A binder for this site on a DUF1905 domain-containing protein from Actinomycetota faces a mixed surface. Aromatic side chains from the target's strands and loops lie close to lysines, an arginine and acidic groups, so the binder must cover hydrocarbon without stranding the charges around it. All structures here are models, and every reported effect on binding comes from computation, not experiment.

The target sequence is: MSAVYSFDSELWEWTSKTSWFFLDVPESDADDIEERFGRSAAGFGSVRVEVTIGSSTWQTSIFPSKEKETYVLPVKKAIRTAEQLVAGSVARVELTVIID

The starting design, a 94-residue helical minibinder, is: DEEFDEDDDELEEIIAIVIGILMYFKERIAKNADGGEDVEELIKDMVDEIVEEVSSNGNPSDVLEIISKVIKKYIKDPELAQELLNSIKSIIQN

Computed backbone of the complex, before any changes:
């Protein structure tokens, strides 16, 4: 049985010659995720998740961010197109940690 | 309403993983750069080069080789370069 988190987050853009898009996990949820699932001998600390936004559900990894003191969630183009998300959009996220 | 090319989605996710890892190690990358370099611009240059190489060759089986080459080109500390590559491999090959 996996832990489930629900929250609203604003999509932000990271831009080089191409654009990449992320959501932040709120600090309280991120603290809980790190406490329960963040132990890794390898040291990077990414967490595999299943994500639902609107009608879209997909699997990805969330990554710790020292600067934000939380996790960041990448949002691929197929999802942004399906859910009409752009930078500044606020998404309702359901995030389930996957335990294999 | 959900349209995706599986190959494009896979490559997109791999590059997002690389960005996440480079951002996580940003402070260590900055400490190992020559003083005064903008680490954000360095990371953007690395990502741009990876995207260009991946787009030119298109073969998912070559993507880790491309990533390794770019990391070793930009990250001169061999311990840090290997740690970055190991982190990327552990997520991609999971």
């Amino acid at each position: 049985m996996s832990a489930v988190y629900s929250f609203d987050s604003e999509l932000w853009e990271w831009t080089s010659k191409t654009s990449w898009f992320f959501l932040d996990v709120p600090e309280s949820d991120a603290d809980d995720i790190e406490e329960r699932f963040g132990r890794s001998a390898a040291g990077f600390g990414s967490v595999r998740v299943e994500v639902t936004i609107g009608s879209s559900t997909w699997q990805t990894s969330i990554f710790p961010s020292k600067e934000k003191e939380t996790y960041v969630l990448p949002v691929k183009k197929a999802i942004r197109t399906a859910e009409q998300l752009v930078a500044g959009s606020v998404a309702r996220v359901e995030l389930t940690v996957i335990i294999d | 309403d959900e349209e995706f090319d599986e190959d494009d989605d896979e490559l997109e996710e791999i590059i997002a993983i690389v960005i996440g890892i480079l951002m996580y190690f940003k402070e260590r990358i900055a400490k190992n750069a020559d003083g005064g370099e903008d680490v954000e611009e360095l990371i953007k240059d690395m990502v741009d080069e990876i995207v260009e190489e991946v787009s030119s060759n298109g073969n998912p089986s070559d993507v880790l080789e491309i990533i390794s080459k770019v990391i070793k080109k930009y990250i001169k500390d061999p311990e840090l370069a290997q740690e970055l590559l190991n982190s990327i491999k552990s997520i991609i090959q999971n």

The binder meets the target through helices 1, 2 and 4. Each candidate is made from, and compared with, the working design, meaning the best one obtained up to that point.

The first candidate is E12→Q + E13→V + I19→K + F25→M, all in helix 1. Binder E12 lies against target K76 and K77 and hydrogen-bonds to the K77 backbone, while E13 forms a salt bridge with K76. Binder I19 contacts target W14, W20 and F22, and F25 contacts target F44. The predicted effect is strongly unfavorable, and the set is dropped. The variant cannot be placed reliably on the target, so its contacts are unknown. Burying a lysine among aromatic rings is a plausible cost, but no substitution can be singled out.

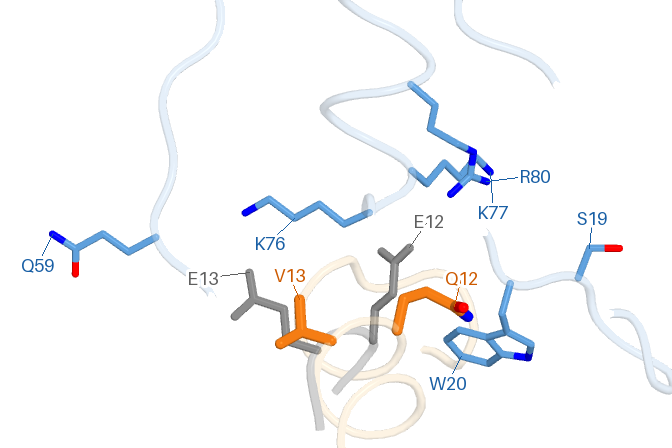
E12→Q and E13→V, overlaid on the earlier design's pose near target W20, K76 and K77, with old side chains gray, new ones orange and target residues blue. Dashes in these pictures mark polar contacts in a single prediction; the text counts only contacts that most of the models share.

S87→D changes a helix 4 serine that rests against target F44. It is predicted to have essentially no effect on binding and is not kept. The aspartate touches the same ring, suggesting that this contact can accommodate a charge.

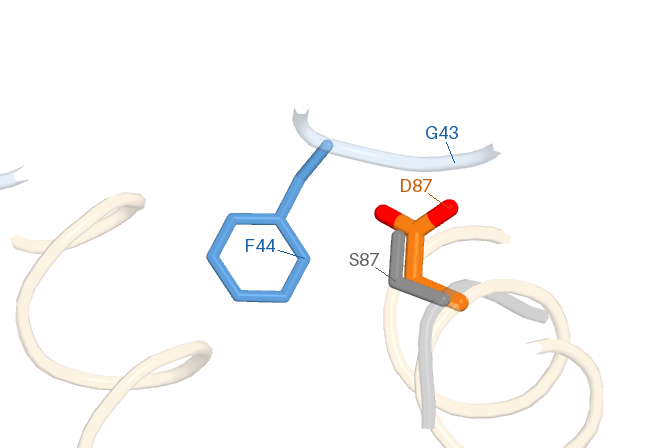
S87→D beside target G43 and F44.

E13→Y replaces the glutamate paired with target K76. The predicted interaction between the target and this variant is unaffected, and E13 stays. The tyrosine contacts target T60 and hydrogen-bonds to S61. Either these contacts offset the lost salt bridge, or the bridge contributes little.

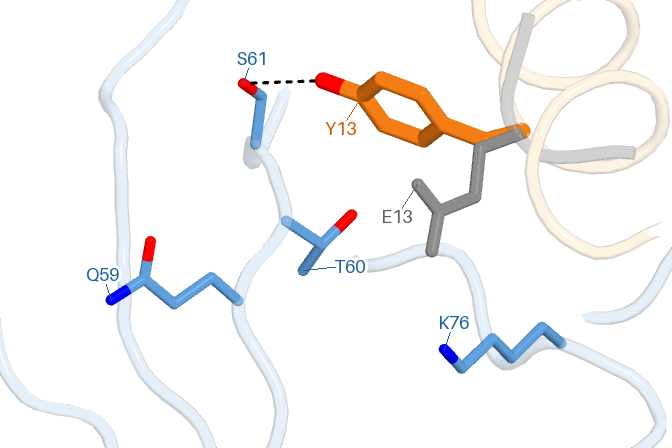
E13→Y with target T60, S61 and K76.

In E13→D + I17→T + M23→L + E65→A, binder E13 is again the partner of target K76, I17 contacts target F63, M23 grazes target W14, and E65 in helix 3 is off the interface. The computed effect is neutral, and the set is not adopted. D13 and A65 make no lasting contact, T17 still meets F63, and L23 settles against W14. The salt bridge looks dispensable, although gains and losses could be cancelling.

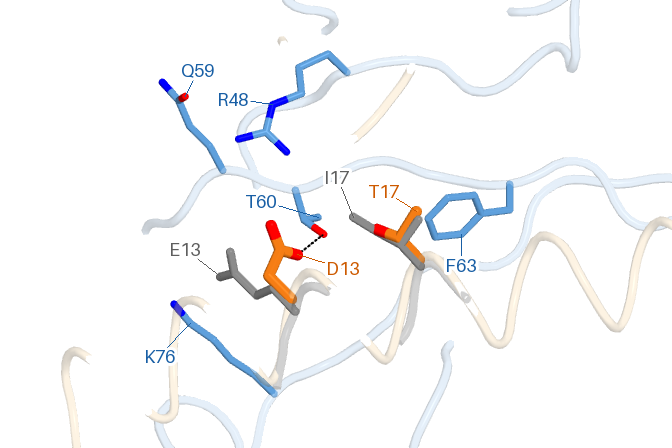
E13→D and I17→T with target T60, F63 and K76.

A16→I + I17→L + I19→F + F25→Y alters the nonpolar face of helix 1. Binder A16 only brushes target W20, F63 and P74. Binder I17 contacts target F63, I19 sits among W14, W20 and F22, and F25 meets F44. The set is predicted to weaken binding and is discarded. I16 engages the residues that alanine brushed and L17 keeps F63, but F19 loses W20 and Y25 leaves F44. In helix 2, binder E40 and V47 lose target W14, and binder K44 loses its packing with T15. The added bulk may displace the neighboring helix, though the responsible substitution is not isolated.

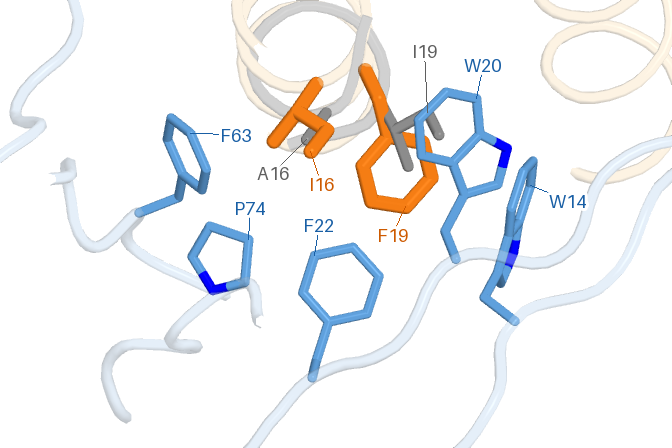
I19→F and A16→I among target W14, W20, F22, F63 and P74.

D9→S removes a helix 1 carboxylate that forms a salt bridge with target K76. The interaction is expected to be unaffected, and D9 is retained. Serine hydrogen-bonds to the same lysine, so a neutral polar partner appears sufficient.

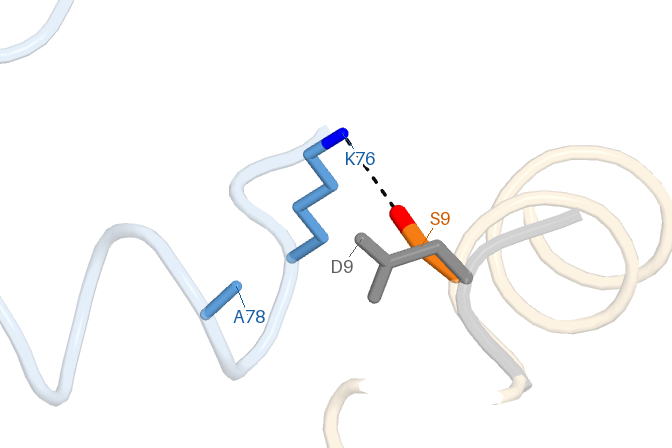
D9→S near target K76 and A78.

E12→D shortens the glutamate that lies along target K76 and K77 and bonds to the K77 backbone. The prediction is unfavorable, and the substitution is rejected. Aspartate gives up those contacts and rests against target W20. Since the charge is unchanged, reach probably matters: glutamate's extra methylene lets its carboxylate arrive at the backbone.

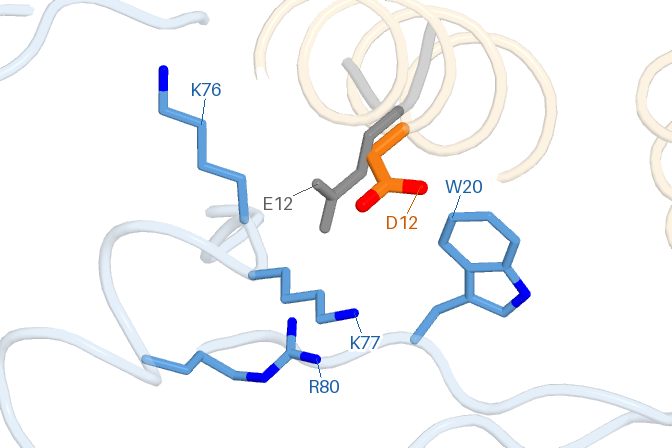
E12→D with target W20, K76, K77 and R80.

E13→D, this time alone, shortens the adjacent glutamate that pairs with target K76. It has no predicted effect on binding and is set aside. The aspartate makes only glancing contact with K76, further evidence that this salt bridge is worth little.

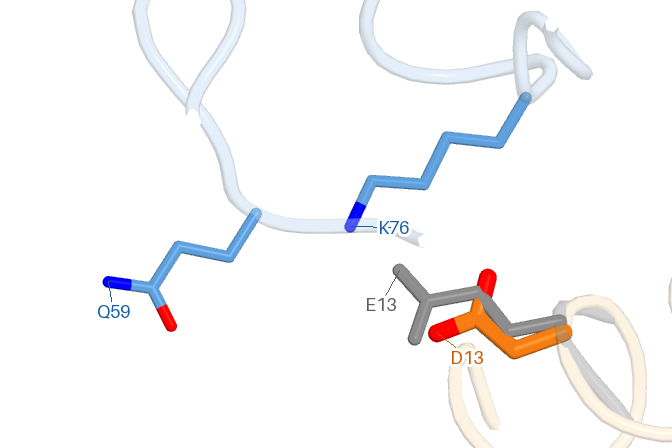
E13→D near target Q59 and K76.

E12→R reverses the charge of the residue that contacts target K76 and the K77 backbone. The modelled interaction suffers, so E12 remains. Arginine touches target W20 and hydrogen-bonds to the S19 backbone, but it also approaches the positive R80, and binder D9 loses its bridge to K76. Both aspartate and arginine forfeit the K77 backbone bond, which is the likely shared cost, and repulsion may add to it here.

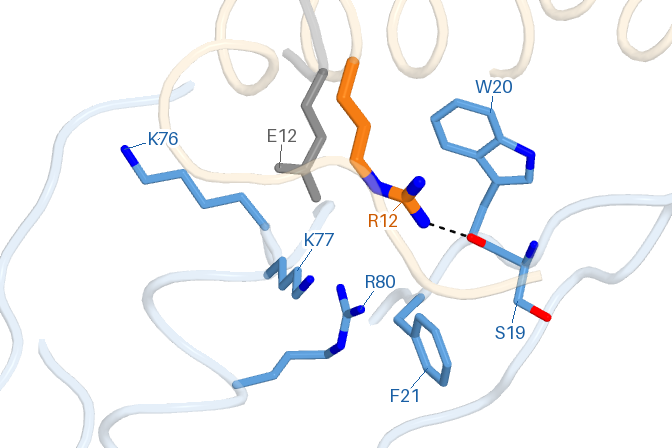
E12→R with target S19, W20, K76, K77 and R80.

Y24→F removes the hydroxyl from a helix 1 ring lying against target F44, P64 and K66. The predicted effect is neutral, and tyrosine stays. Phenylalanine keeps the same neighbors, so the ring seems to supply what matters.

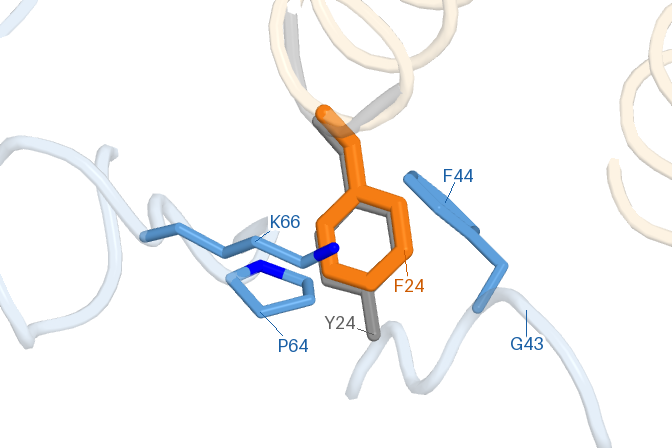
Y24→F with target F44, P64 and K66.

A16→Y enlarges the helix 1 alanine that just reaches target W20, F63 and P74. It is predicted to improve binding, and the variant becomes the working design. The tyrosine fits against target W20, F22, P74 and K76 and hydrogen-bonds to the backbone of F21 and V75. Binder V51 also comes into contact with W20. The ring apparently fills space that alanine left empty, while its hydroxyl satisfies backbone groups. The isoleucine tried earlier could form no such bonds, although it was never tested alone.

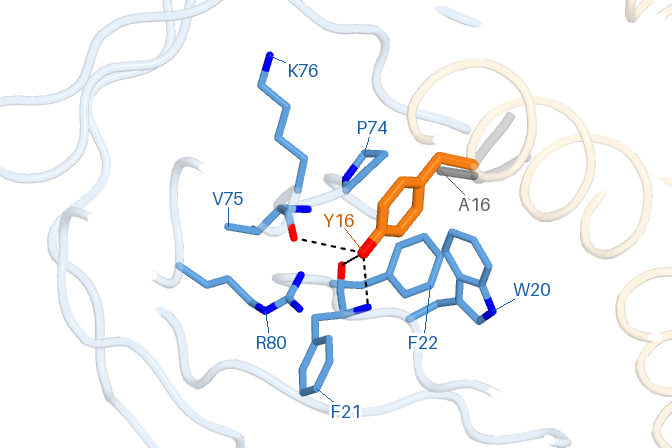
A16→Y among target W20, F21, F22, P74, V75 and K76.

M23→L changes a helix 1 methionine that, in this working design, rests against target W14. The computed interaction is unaffected, and the change is not kept. Leucine preserves the contact, as expected of a similarly sized nonpolar group.

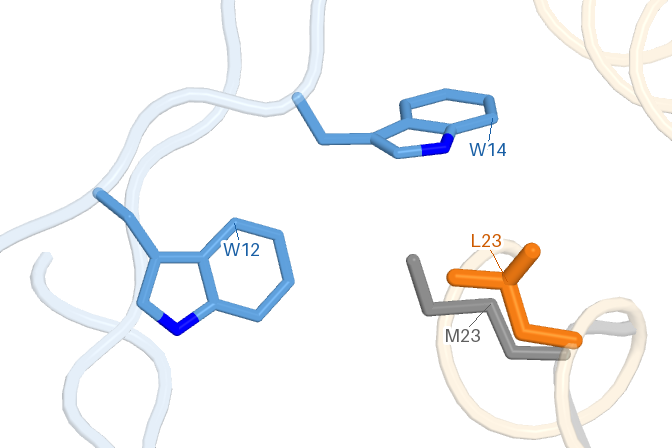
M23→L near target W12 and W14.

I15→M replaces a helix 1 isoleucine in contact with target W20. The predicted result is neutral, and I15 stays. Methionine also covers W20, binder V47 now touches that ring, and the backbone of binder F4 bonds to target K77. These additions bring no evident gain, suggesting that isoleucine already serves adequately.

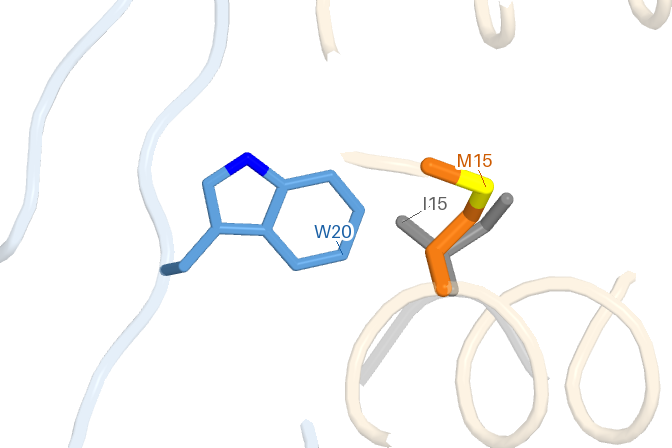
I15→M beside target W20.

In E3→D + E13→R + I15→V + E40→S, binder E3, in the N-terminal loop, contacts target F21 and pairs with R80. Binder E13 pairs with target K76, I15 meets W20, and E40 in helix 2 hydrogen-bonds to W14. The set is predicted to leave binding about the same and is not adopted. D3 keeps the R80 bridge and now touches K77, V15 stays on W20, and R13 and S40 make no persistent contact. Neither lost polar interaction seems essential in this combination.

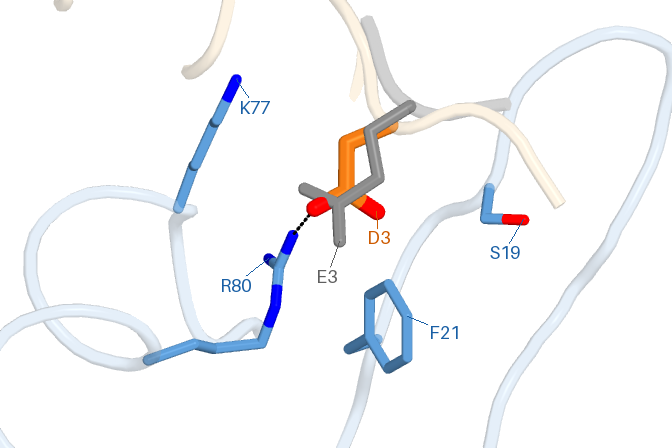
E3→D with target F21, K77 and R80.

In D5→E + I15→Q + K26→H + K44→R, binder D5 in the loop skims target K77, I15 covers W20, and K26 in helix 1 pairs with E67. Binder K44 in helix 2 runs along target W14, T15 and S16, bonding to the T15 backbone. The predicted interaction suffers, and the set is discarded. E5 and H26 are disengaged, Q15 still touches W20, and R44 keeps the backbone bond but not the packing with T15. The binder's N-terminal loop also loses contacts with target S19, W20 and R80. A polar amide on W20 or the missing E67 bridge could be responsible, but the causes cannot be separated.

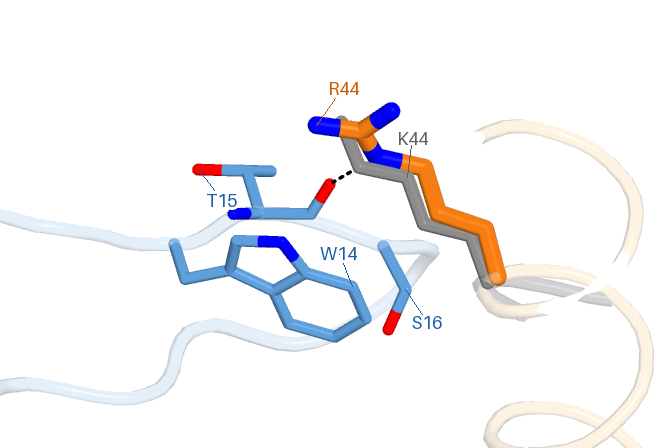
K44→R with target W14, T15 and S16.

V39→G + I43→V + V51→H + I91→V spans helices 2 and 4. Binder V39 is off the interface, I43 contacts target W14, V51 contacts W20, and I91 now contacts F44. The prediction is favorable, and all four substitutions enter the working design. G39 remains out of contact, V43 and H51 keep their respective tryptophans, and V91 meets target F63 instead of F44. Histidine may offer W20 a broader face, and the smaller side chains may let the helices settle differently. The contacts do not clearly explain the gain, however: binder E2 and E3 lose their bonds to target S19 and R80, and binder E40 nears the like-charged E67.

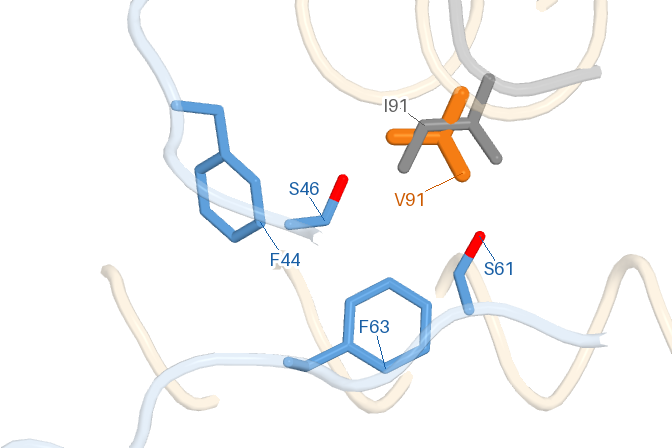
I91→V with target F44, S46, S61 and F63.

S55→K changes a helix 2 serine that has no regular contact with the target. It is expected to have no effect on binding and is not kept. The lysine also finds no partner, consistent with a position outside the interface.

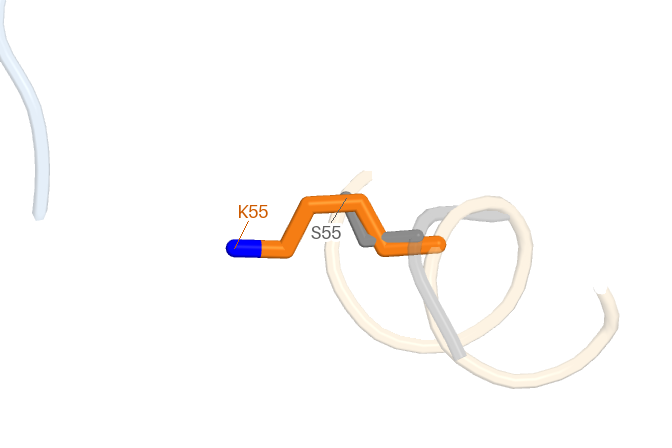
S55→K, with no target residue near enough to be drawn.

M23→W enlarges the methionine lying against target W14. The modelled interaction is unaffected, and M23 stays. Tryptophan keeps that contact and hydrogen-bonds to target E67, while binder E40 loses both its bond to W14 and its unfavorable proximity to E67. These changes may roughly balance.

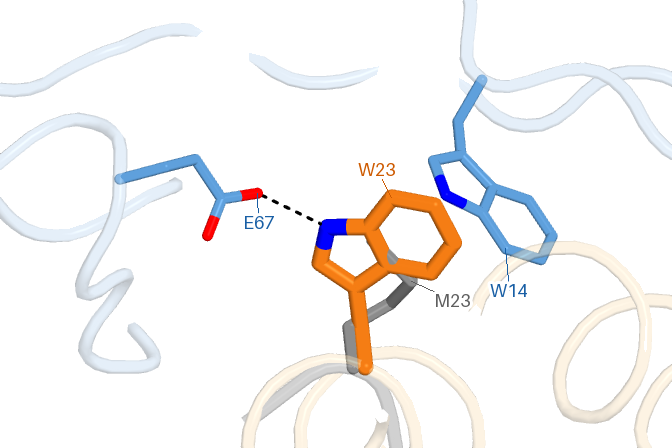
M23→W with target W14 and E67.

Y24→F is tried in the updated working design, where the tyrosine still contacts target F44, P64 and K66. The predicted effect is again neutral, and Y24 is retained. Phenylalanine makes the same contacts, so the hydroxyl appears unnecessary in either background.

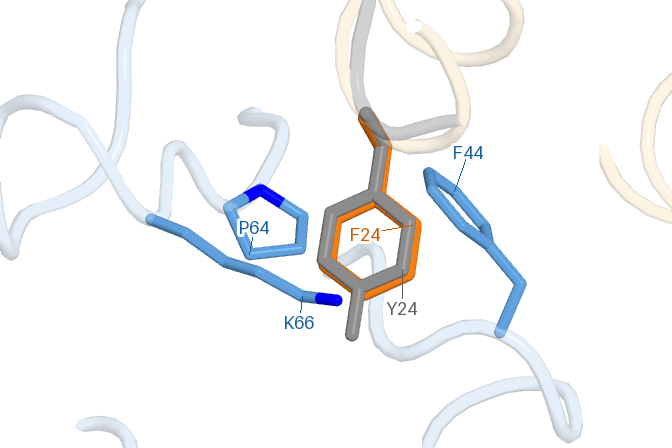
Y24→F in the updated design, with target F44, P64 and K66.

The best design overall carries A16→Y + V39→G + I43→V + V51→H + I91→V. It is predicted to bind far better than the start, and its interface is modelled with confidence. Its sequence is: DEEFDEDDDELEEIIYIVIGILMYFKERIAKNADGGEDGEELVKDMVDEIHEEVSSNGNPSDVLEIISKVIKKYIKDPELAQELLNSIKSVIQN

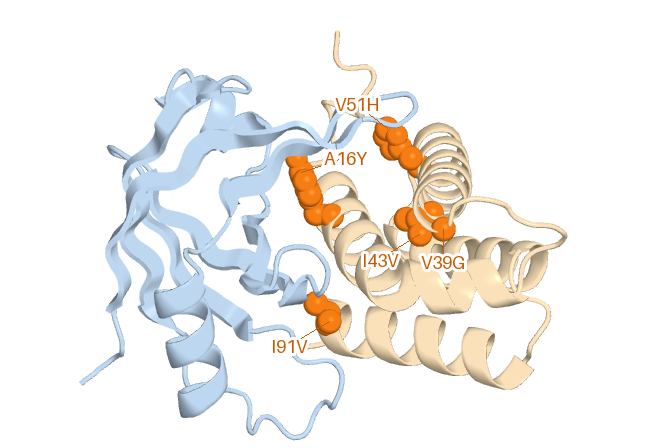
The final complex, with the target pale blue, the binder pale orange and side chains that differ from the start shown as orange spheres.

The predictions favor two features most clearly. One is tyrosine at binder position 16, which lies against target W20, F22 and P74, bonds to the F21 and V75 backbone and, in the final model, also bonds to R80. The other is glutamate at position 12, with the length and charge to reach the target K77 backbone. Shortening it or substituting arginine is disfavored.

Around these, the models favor nonpolar cover for the target's aromatic rings: binder I19 among W14, W20 and F22, a hydrophobic residue at 15 on W20, and rings at 24 and 25 on F44. Binder K26 pairs with target E67, and binder K44 and D48 bond to the stretch from T15 to K17, though their separate contributions are untested. G39, V43, H51 and V91 are supported only as a group. Positions 9, 13, 23, 55 and 87 tolerate the replacements tried, with no predicted gain. Lysine or phenylalanine at 19, methionine or tyrosine at 25, and glutamine at 15 are best avoided, with the caveat that each was seen only within a combination predicted to weaken binding.